User: What surface of osmotically inducible protein Y does this antibody Fv cover?

Target: MKWDTAIPSDAVKAKVEKGWVTLTGEVDWHYQQDATAYDVRGLWGVVGVSNEITIKPRPNTSKIRDDIIVALDRSWFDPATINVTAQGGKVKLTGNVKSWYERDEATAAAWAAAGTTNVENDIAVI

Starting Fv: VH: QVQLVQSGAEVKKPGASVKVSCKAFGYSFTYYHIHWVRQAPGQGLEWVGWILPMSGLTNYAQKFQGRVTMTRDTSISTAYMELSRLRSDDTAVYYCARDDYYTAGFDIWGQGTMVTVSS VL: DIQMTQSPSSVSASVGDRVTIACRASESIRNKFNWYQQRPGKAPQLLIYAASNLHSGVPSRFSGSGSGTDFTLTINSLQPEDFATYYCQQLSGKSSTFGGGTKLEIK

Model: It covers a mostly helical face, where the target's Ala71, Ala108, Ala109 and Ala112 lie among Arg74, Trp76, Tyr101, Asp104 and Glu105. HC and LC mark the binder's heavy and light chains, and numbering is sequential along each chain. All structures and effects on binding here are computed, not measured.

User: Predict the consequence of HC Y31L/H33M for target engagement.

Model: Probably weaker engagement. In the starting baseline, HC Tyr31 hydrogen-bonds to target His30 and rests against Ala108 and Trp111, while HC His33 bonds to target Tyr101. Both replacements lack rings and comparable polar groups, which may matter, but the variant cannot be placed reliably.

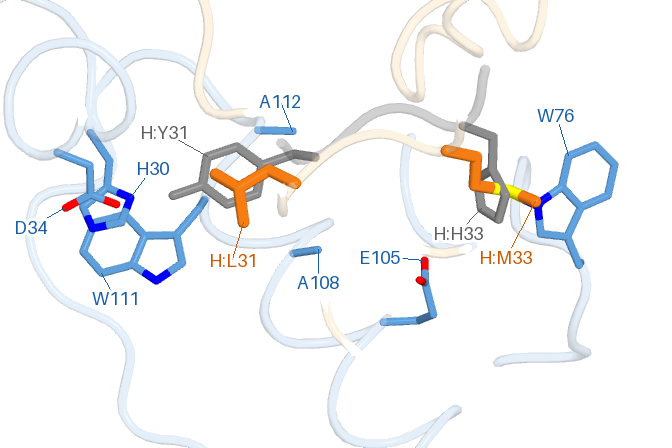
HC Y31L/H33M near target His30, Trp76, Glu105 and Trp111, with old side chains gray, new ones orange and target residues blue. Here and below, any dashes link polar atoms that lie close in one sampled model; the text counts only contacts that most of the models share.

User: Would you expect HC Y32F/H35L to destabilise the complex?

Model: No, predicted stability stays about the same, and the baseline stands. HC Phe32 meets target Ala112 as tyrosine does, suggesting the hydroxyl is dispensable. HC position 35 makes no lasting target contact either way.

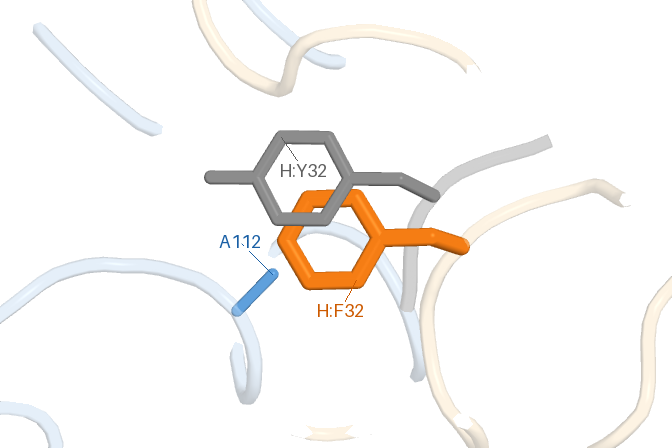
HC Y32F beside target Ala112.

User: Does the HC T103D/LC Y49E variant still hold onto the target as well as before?

Model: No, it is predicted to hold on less well. Both original residues only graze target Arg74. Acids might seem natural partners for arginine, but no dependable binding mode emerges to show a salt bridge.

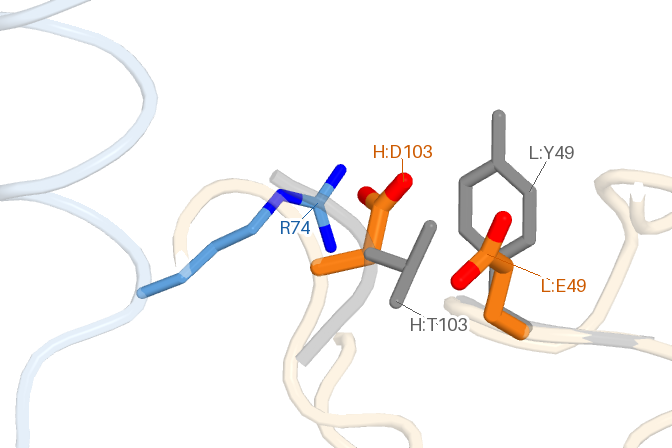
HC T103D/LC Y49E overlaid on the baseline pose near target Arg74.

User: What does HC H35L/LC N31S do to engagement?

Model: It is expected to weaken it. HC His35 has no steady target partner, LC Asn31 just brushes target Asp73, and the variant's placement is uncertain, so contacts do not explain the loss.

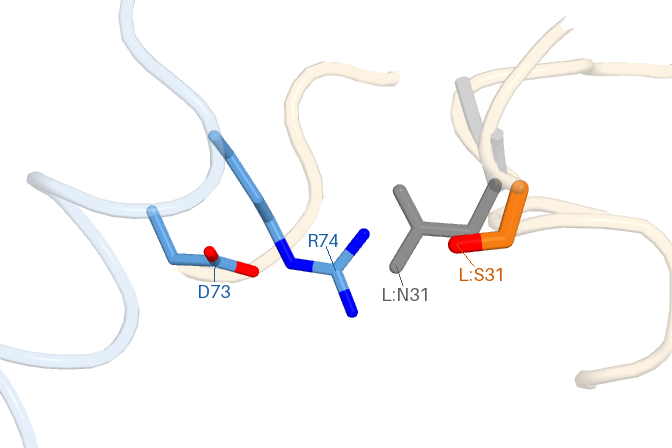
LC N31S overlaid on the baseline pose near target Asp73 and Arg74.

User: Would HC S28F/T103D destabilise the complex?

Model: Yes, the predicted destabilisation is large. HC Ser28 lies against target Tyr31, and HC Thr103 skims target Arg74. The new arrangement is unresolved. Both rounds containing HC T103D fare poorly, casting suspicion on the aspartate without isolating it.

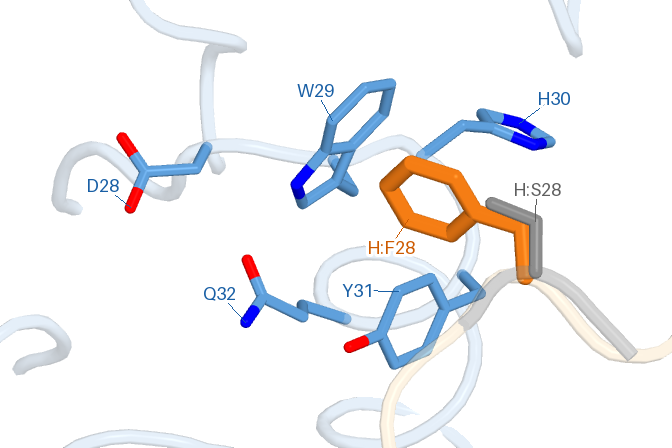
HC S28F overlaid on the baseline pose around target Tyr31.

User: Does HC Y31S/LC K94I hold on as well as the baseline?

Model: No, its modelled hold is weaker, with no clear docking position. Serine probably cannot span target His30, Ala108 and Trp111 as HC Tyr31 does, although replacing LC Lys94 against target Trp76 may also contribute.

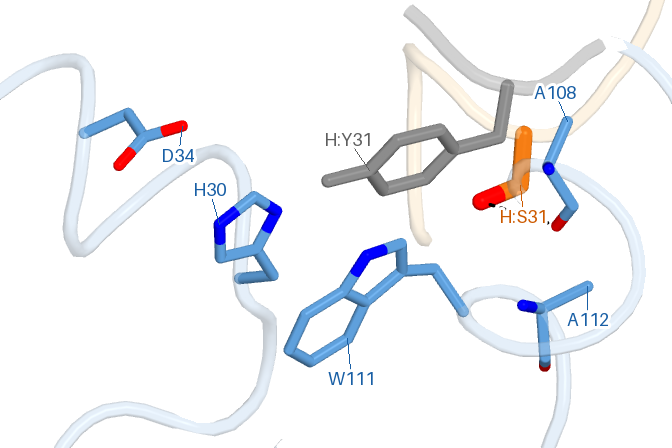
HC Y31S near target His30, Ala108 and Trp111.

User: Predict how HC Y101I/LC G93Y affects engagement.

Model: Weaker engagement is predicted. HC Tyr101 covers target Ala71, Ala108, Ala109 and Ala112, while LC Gly93 grazes target Trp76. Isoleucine may cover the alanines poorly, or the new tyrosine may crowd its surroundings; the geometry is too uncertain to tell.

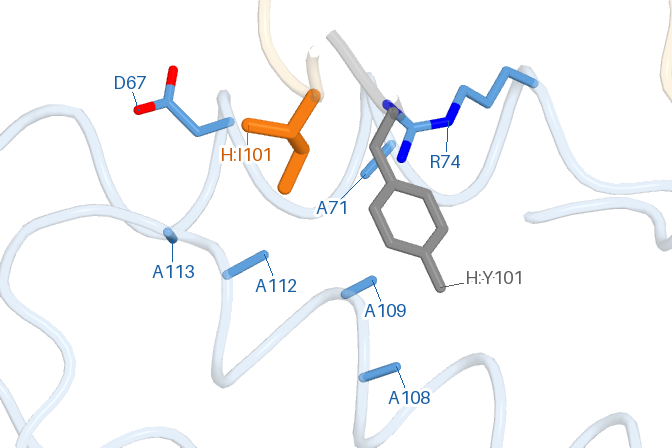
HC Y101I near target Ala71, Ala108, Ala109 and Ala112.

User: Would you expect HC Y102W/LC K94L to destabilise the complex?

Model: No, it is predicted to be stabilised, and this becomes the baseline. In CDR-H3, HC Trp102 keeps tyrosine's contact with target Val70 and its backbone hydrogen bond to Arg74. The larger ring also reaches target Ala71, Ala112 and Ala113 and bonds to the Asp67 backbone. LC Leu94 retains lysine's contact with target Trp76 and adds Tyr101. Either mutation could help by burying more nonpolar surface.

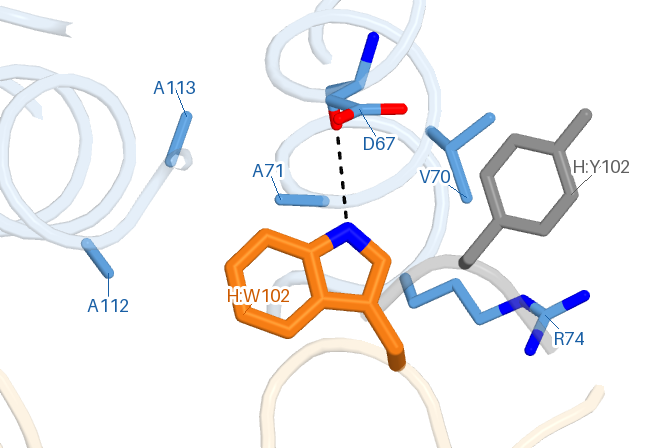
HC Y102W among target Asp67, Val70, Ala71, Arg74, Ala112 and Ala113.

User: Does adding HC H33Y/Y101M preserve that hold?

Model: No, the predicted hold is far weaker, without a trustworthy pose. HC His33 bonds to target Tyr101 and touches Glu105, where tyrosine may be too large. Methionine lacks the ring HC Tyr101 lays over the alanines and the hydroxyl available to target Ala109's backbone.

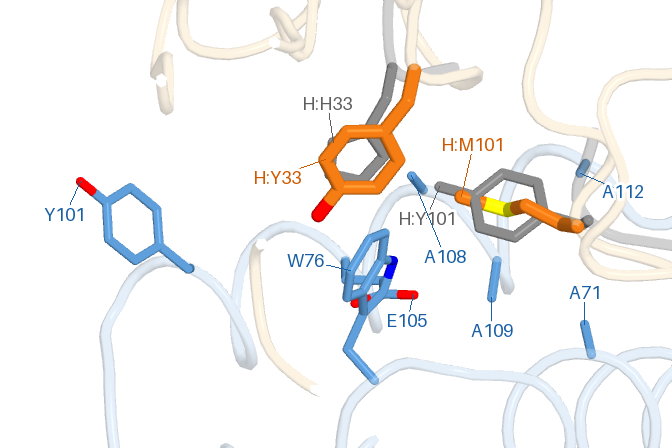
HC H33Y/Y101M near target Tyr101, Glu105 and Ala109.

User: What follows for engagement from HC Y32H/LC G93S?

Model: Stronger engagement is predicted, so both mutations carry forward. HC His32 touches target Ala112 as tyrosine does, and LC Ser93, like glycine, only brushes target Trp76. These unchanged contacts leave the gain unexplained.

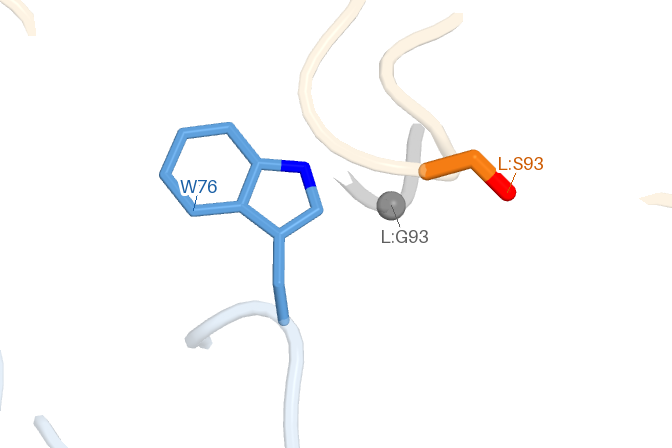
LC G93S beside target Trp76.

User: Would HC D99L/LC S92A make the complex less stable?

Model: No, it is expected to be more stable, and both join the baseline. HC position 99 shifts from grazing target Trp76 to grazing Glu105, while LC position 92 stays at Trp76's edge. Elsewhere, HC Ser55 gains a hydrogen bond to target Asp104, and LC Lys32 gains one to target Asp73's backbone. Removing an acid near Glu105 may help, though neither mutation is tested alone.

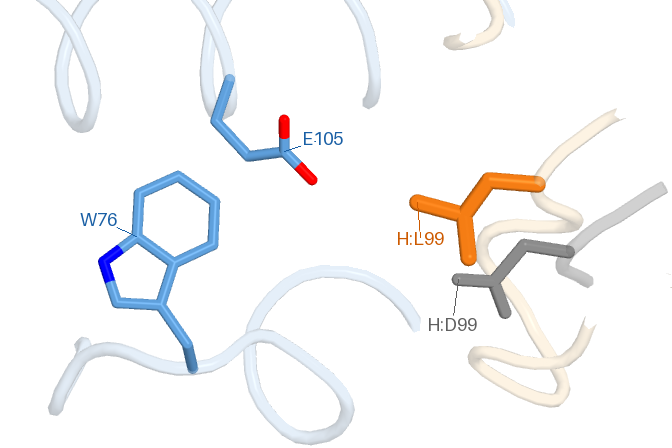
HC D99L near target Trp76 and Glu105.

User: Does HC T103W/LC S93W hold on as well as before?

Model: No, it is predicted to hold far less well. HC Thr103 and LC Ser93 lightly touch target Arg74 and Trp76, respectively. Light contact need not mean room for tryptophan, but without a settled structure, crowding remains a guess.

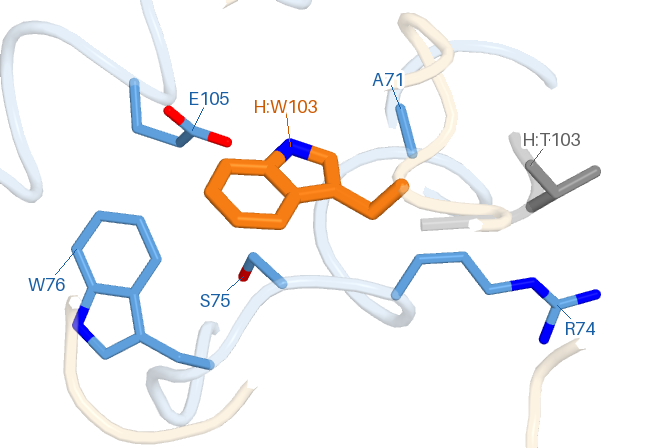
HC T103W overlaid on the baseline pose near target Arg74 and Trp76.

User: Predict the effect of HC L57F/L99T on engagement.

Model: Computed engagement weakens. HC Phe57 keeps leucine's contacts with target Tyr101 and Asp104 and adds Trp100, while HC Thr99 loses the faint touch on target Glu105. Hydrogen bonds from HC His33 to target Glu105, HC Ser55 to Asp104 and HC Thr58 to Tyr101 disappear, although HC His33 now bonds to that tyrosine. This rearrangement may outweigh the extra packing.

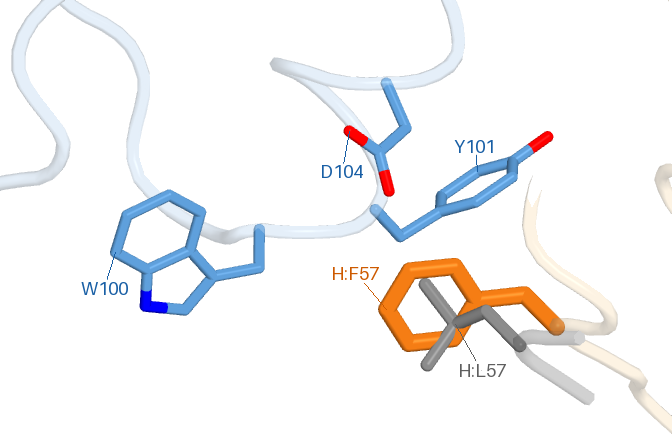
HC L57F against target Trp100, Tyr101 and Asp104.

User: Would you expect HC W102M/LC K32S to destabilise the complex?

Model: Yes, severely, according to the prediction. HC Met102 retains contact with target Val70 and Arg74 but loses Ala71, Ala112, Ala113 and the Asp67 hydrogen bond. The short LC Ser32 loses lysine's bonds to the backbone of target Asp73 and Ser75. Both losses plausibly matter.

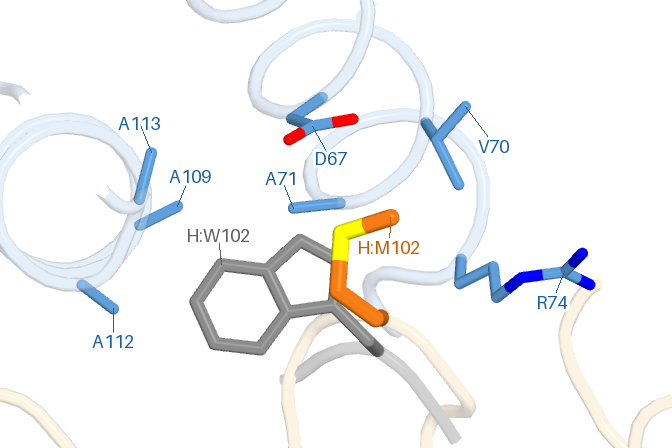
HC W102M near target Asp67, Val70 and Arg74.

User: Does HC T58L/LC Y49W keep its hold on the target?

Model: Yes, about equally well in the model, so the baseline stays. HC position 58 bonds to target Tyr101 through its backbone, which leucine preserves. LC Trp49, in the framework, meets target Arg74 more fully than tyrosine, without evident benefit.

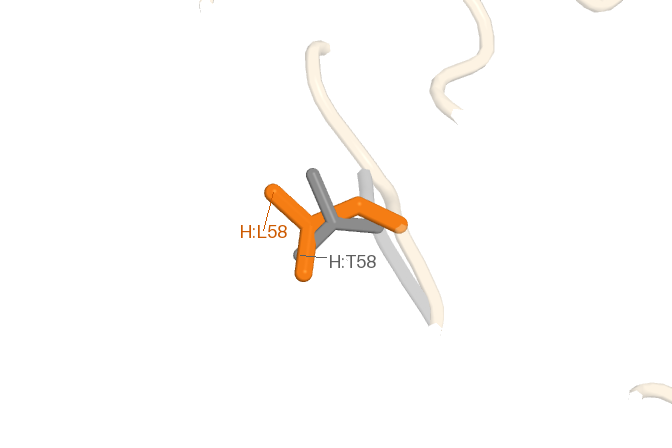
HC T58L, with no target residue close enough to draw.

User: How does HC S28P/Y31F affect engagement?

Model: Essentially no change is predicted, and neither mutation is kept. HC Pro28 rests on target Tyr31 as serine does. HC Phe31 loses target His30 but still covers Ala108, Trp111 and Ala112, suggesting the ring matters more than the hydroxyl.

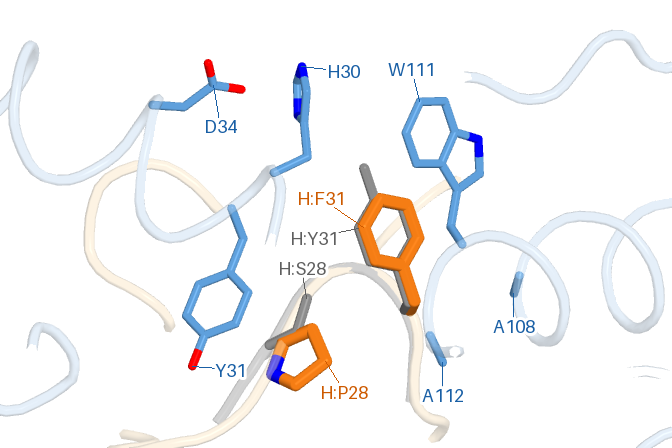
HC S28P/Y31F near target His30, Tyr31 and Trp111.

User: Would HC Y31W/LC K32Q destabilise the complex?

Model: Yes, a large loss of stability is predicted, with no reliable placement. Tryptophan may overfill HC Tyr31's site by target His30 and Trp111. Glutamine lacks the charge and reach of LC Lys32, which bonds to the backbone of target Asp73 and Ser75.

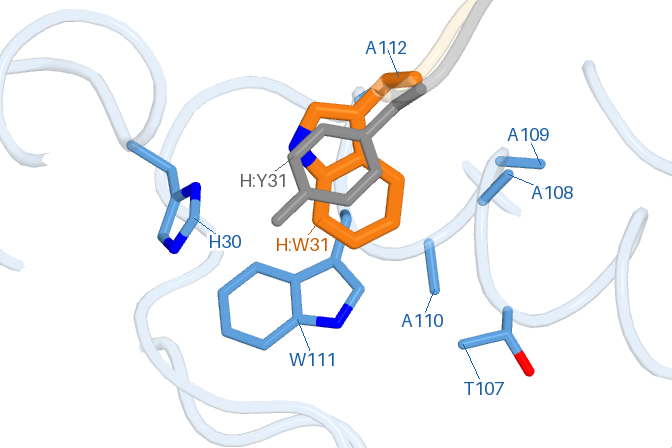
HC Y31W overlaid on the baseline pose near target His30, Ala108 and Trp111.

User: Which design is best overall?

Model: The one carrying HC Y32H/D99L/Y102W and LC S92A/G93S/K94L, which has a confidently modelled interface and far better predicted binding than the start.

Final Fv: VH: QVQLVQSGAEVKKPGASVKVSCKAFGYSFTYHHIHWVRQAPGQGLEWVGWILPMSGLTNYAQKFQGRVTMTRDTSISTAYMELSRLRSDDTAVYYCARLDYWTAGFDIWGQGTMVTVSS VL: DIQMTQSPSSVSASVGDRVTIACRASESIRNKFNWYQQRPGKAPQLLIYAASNLHSGVPSRFSGSGSGTDFTLTINSLQPEDFATYYCQQLASLSSTFGGGTKLEIK

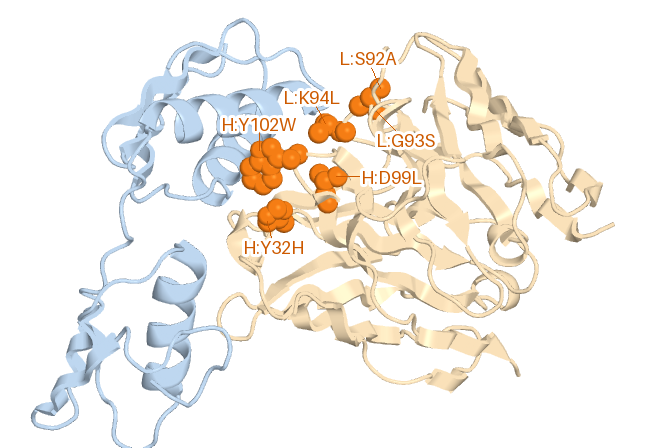
The final complex, with the target pale blue, the binder pale orange and side chains that differ from the start as orange spheres.

User: What does this target want from a binder?

Model: The predictions favour aromatic rings over its alanine-rich helices: tyrosine or phenylalanine at HC 31, tyrosine at HC 101 and tryptophan at HC 102. LC Leu94 adds nonpolar cover for target Trp76 and Tyr101. Around these, they favour hydrogen-bond donors: HC His33 for target Glu105, HC Ser55 for target Asp104 and LC Lys32 for the target backbone flanking Arg74. HC His32, HC Leu99 and small residues at LC 92 and 93 accompany gains for less obvious reasons.

They disfavour removing those central rings or LC Lys32, placing acids at HC 103 and LC 49, and adding bulky aromatics at HC 103 or LC 93. Because the mutations come in pairs, each single-position preference remains an inference.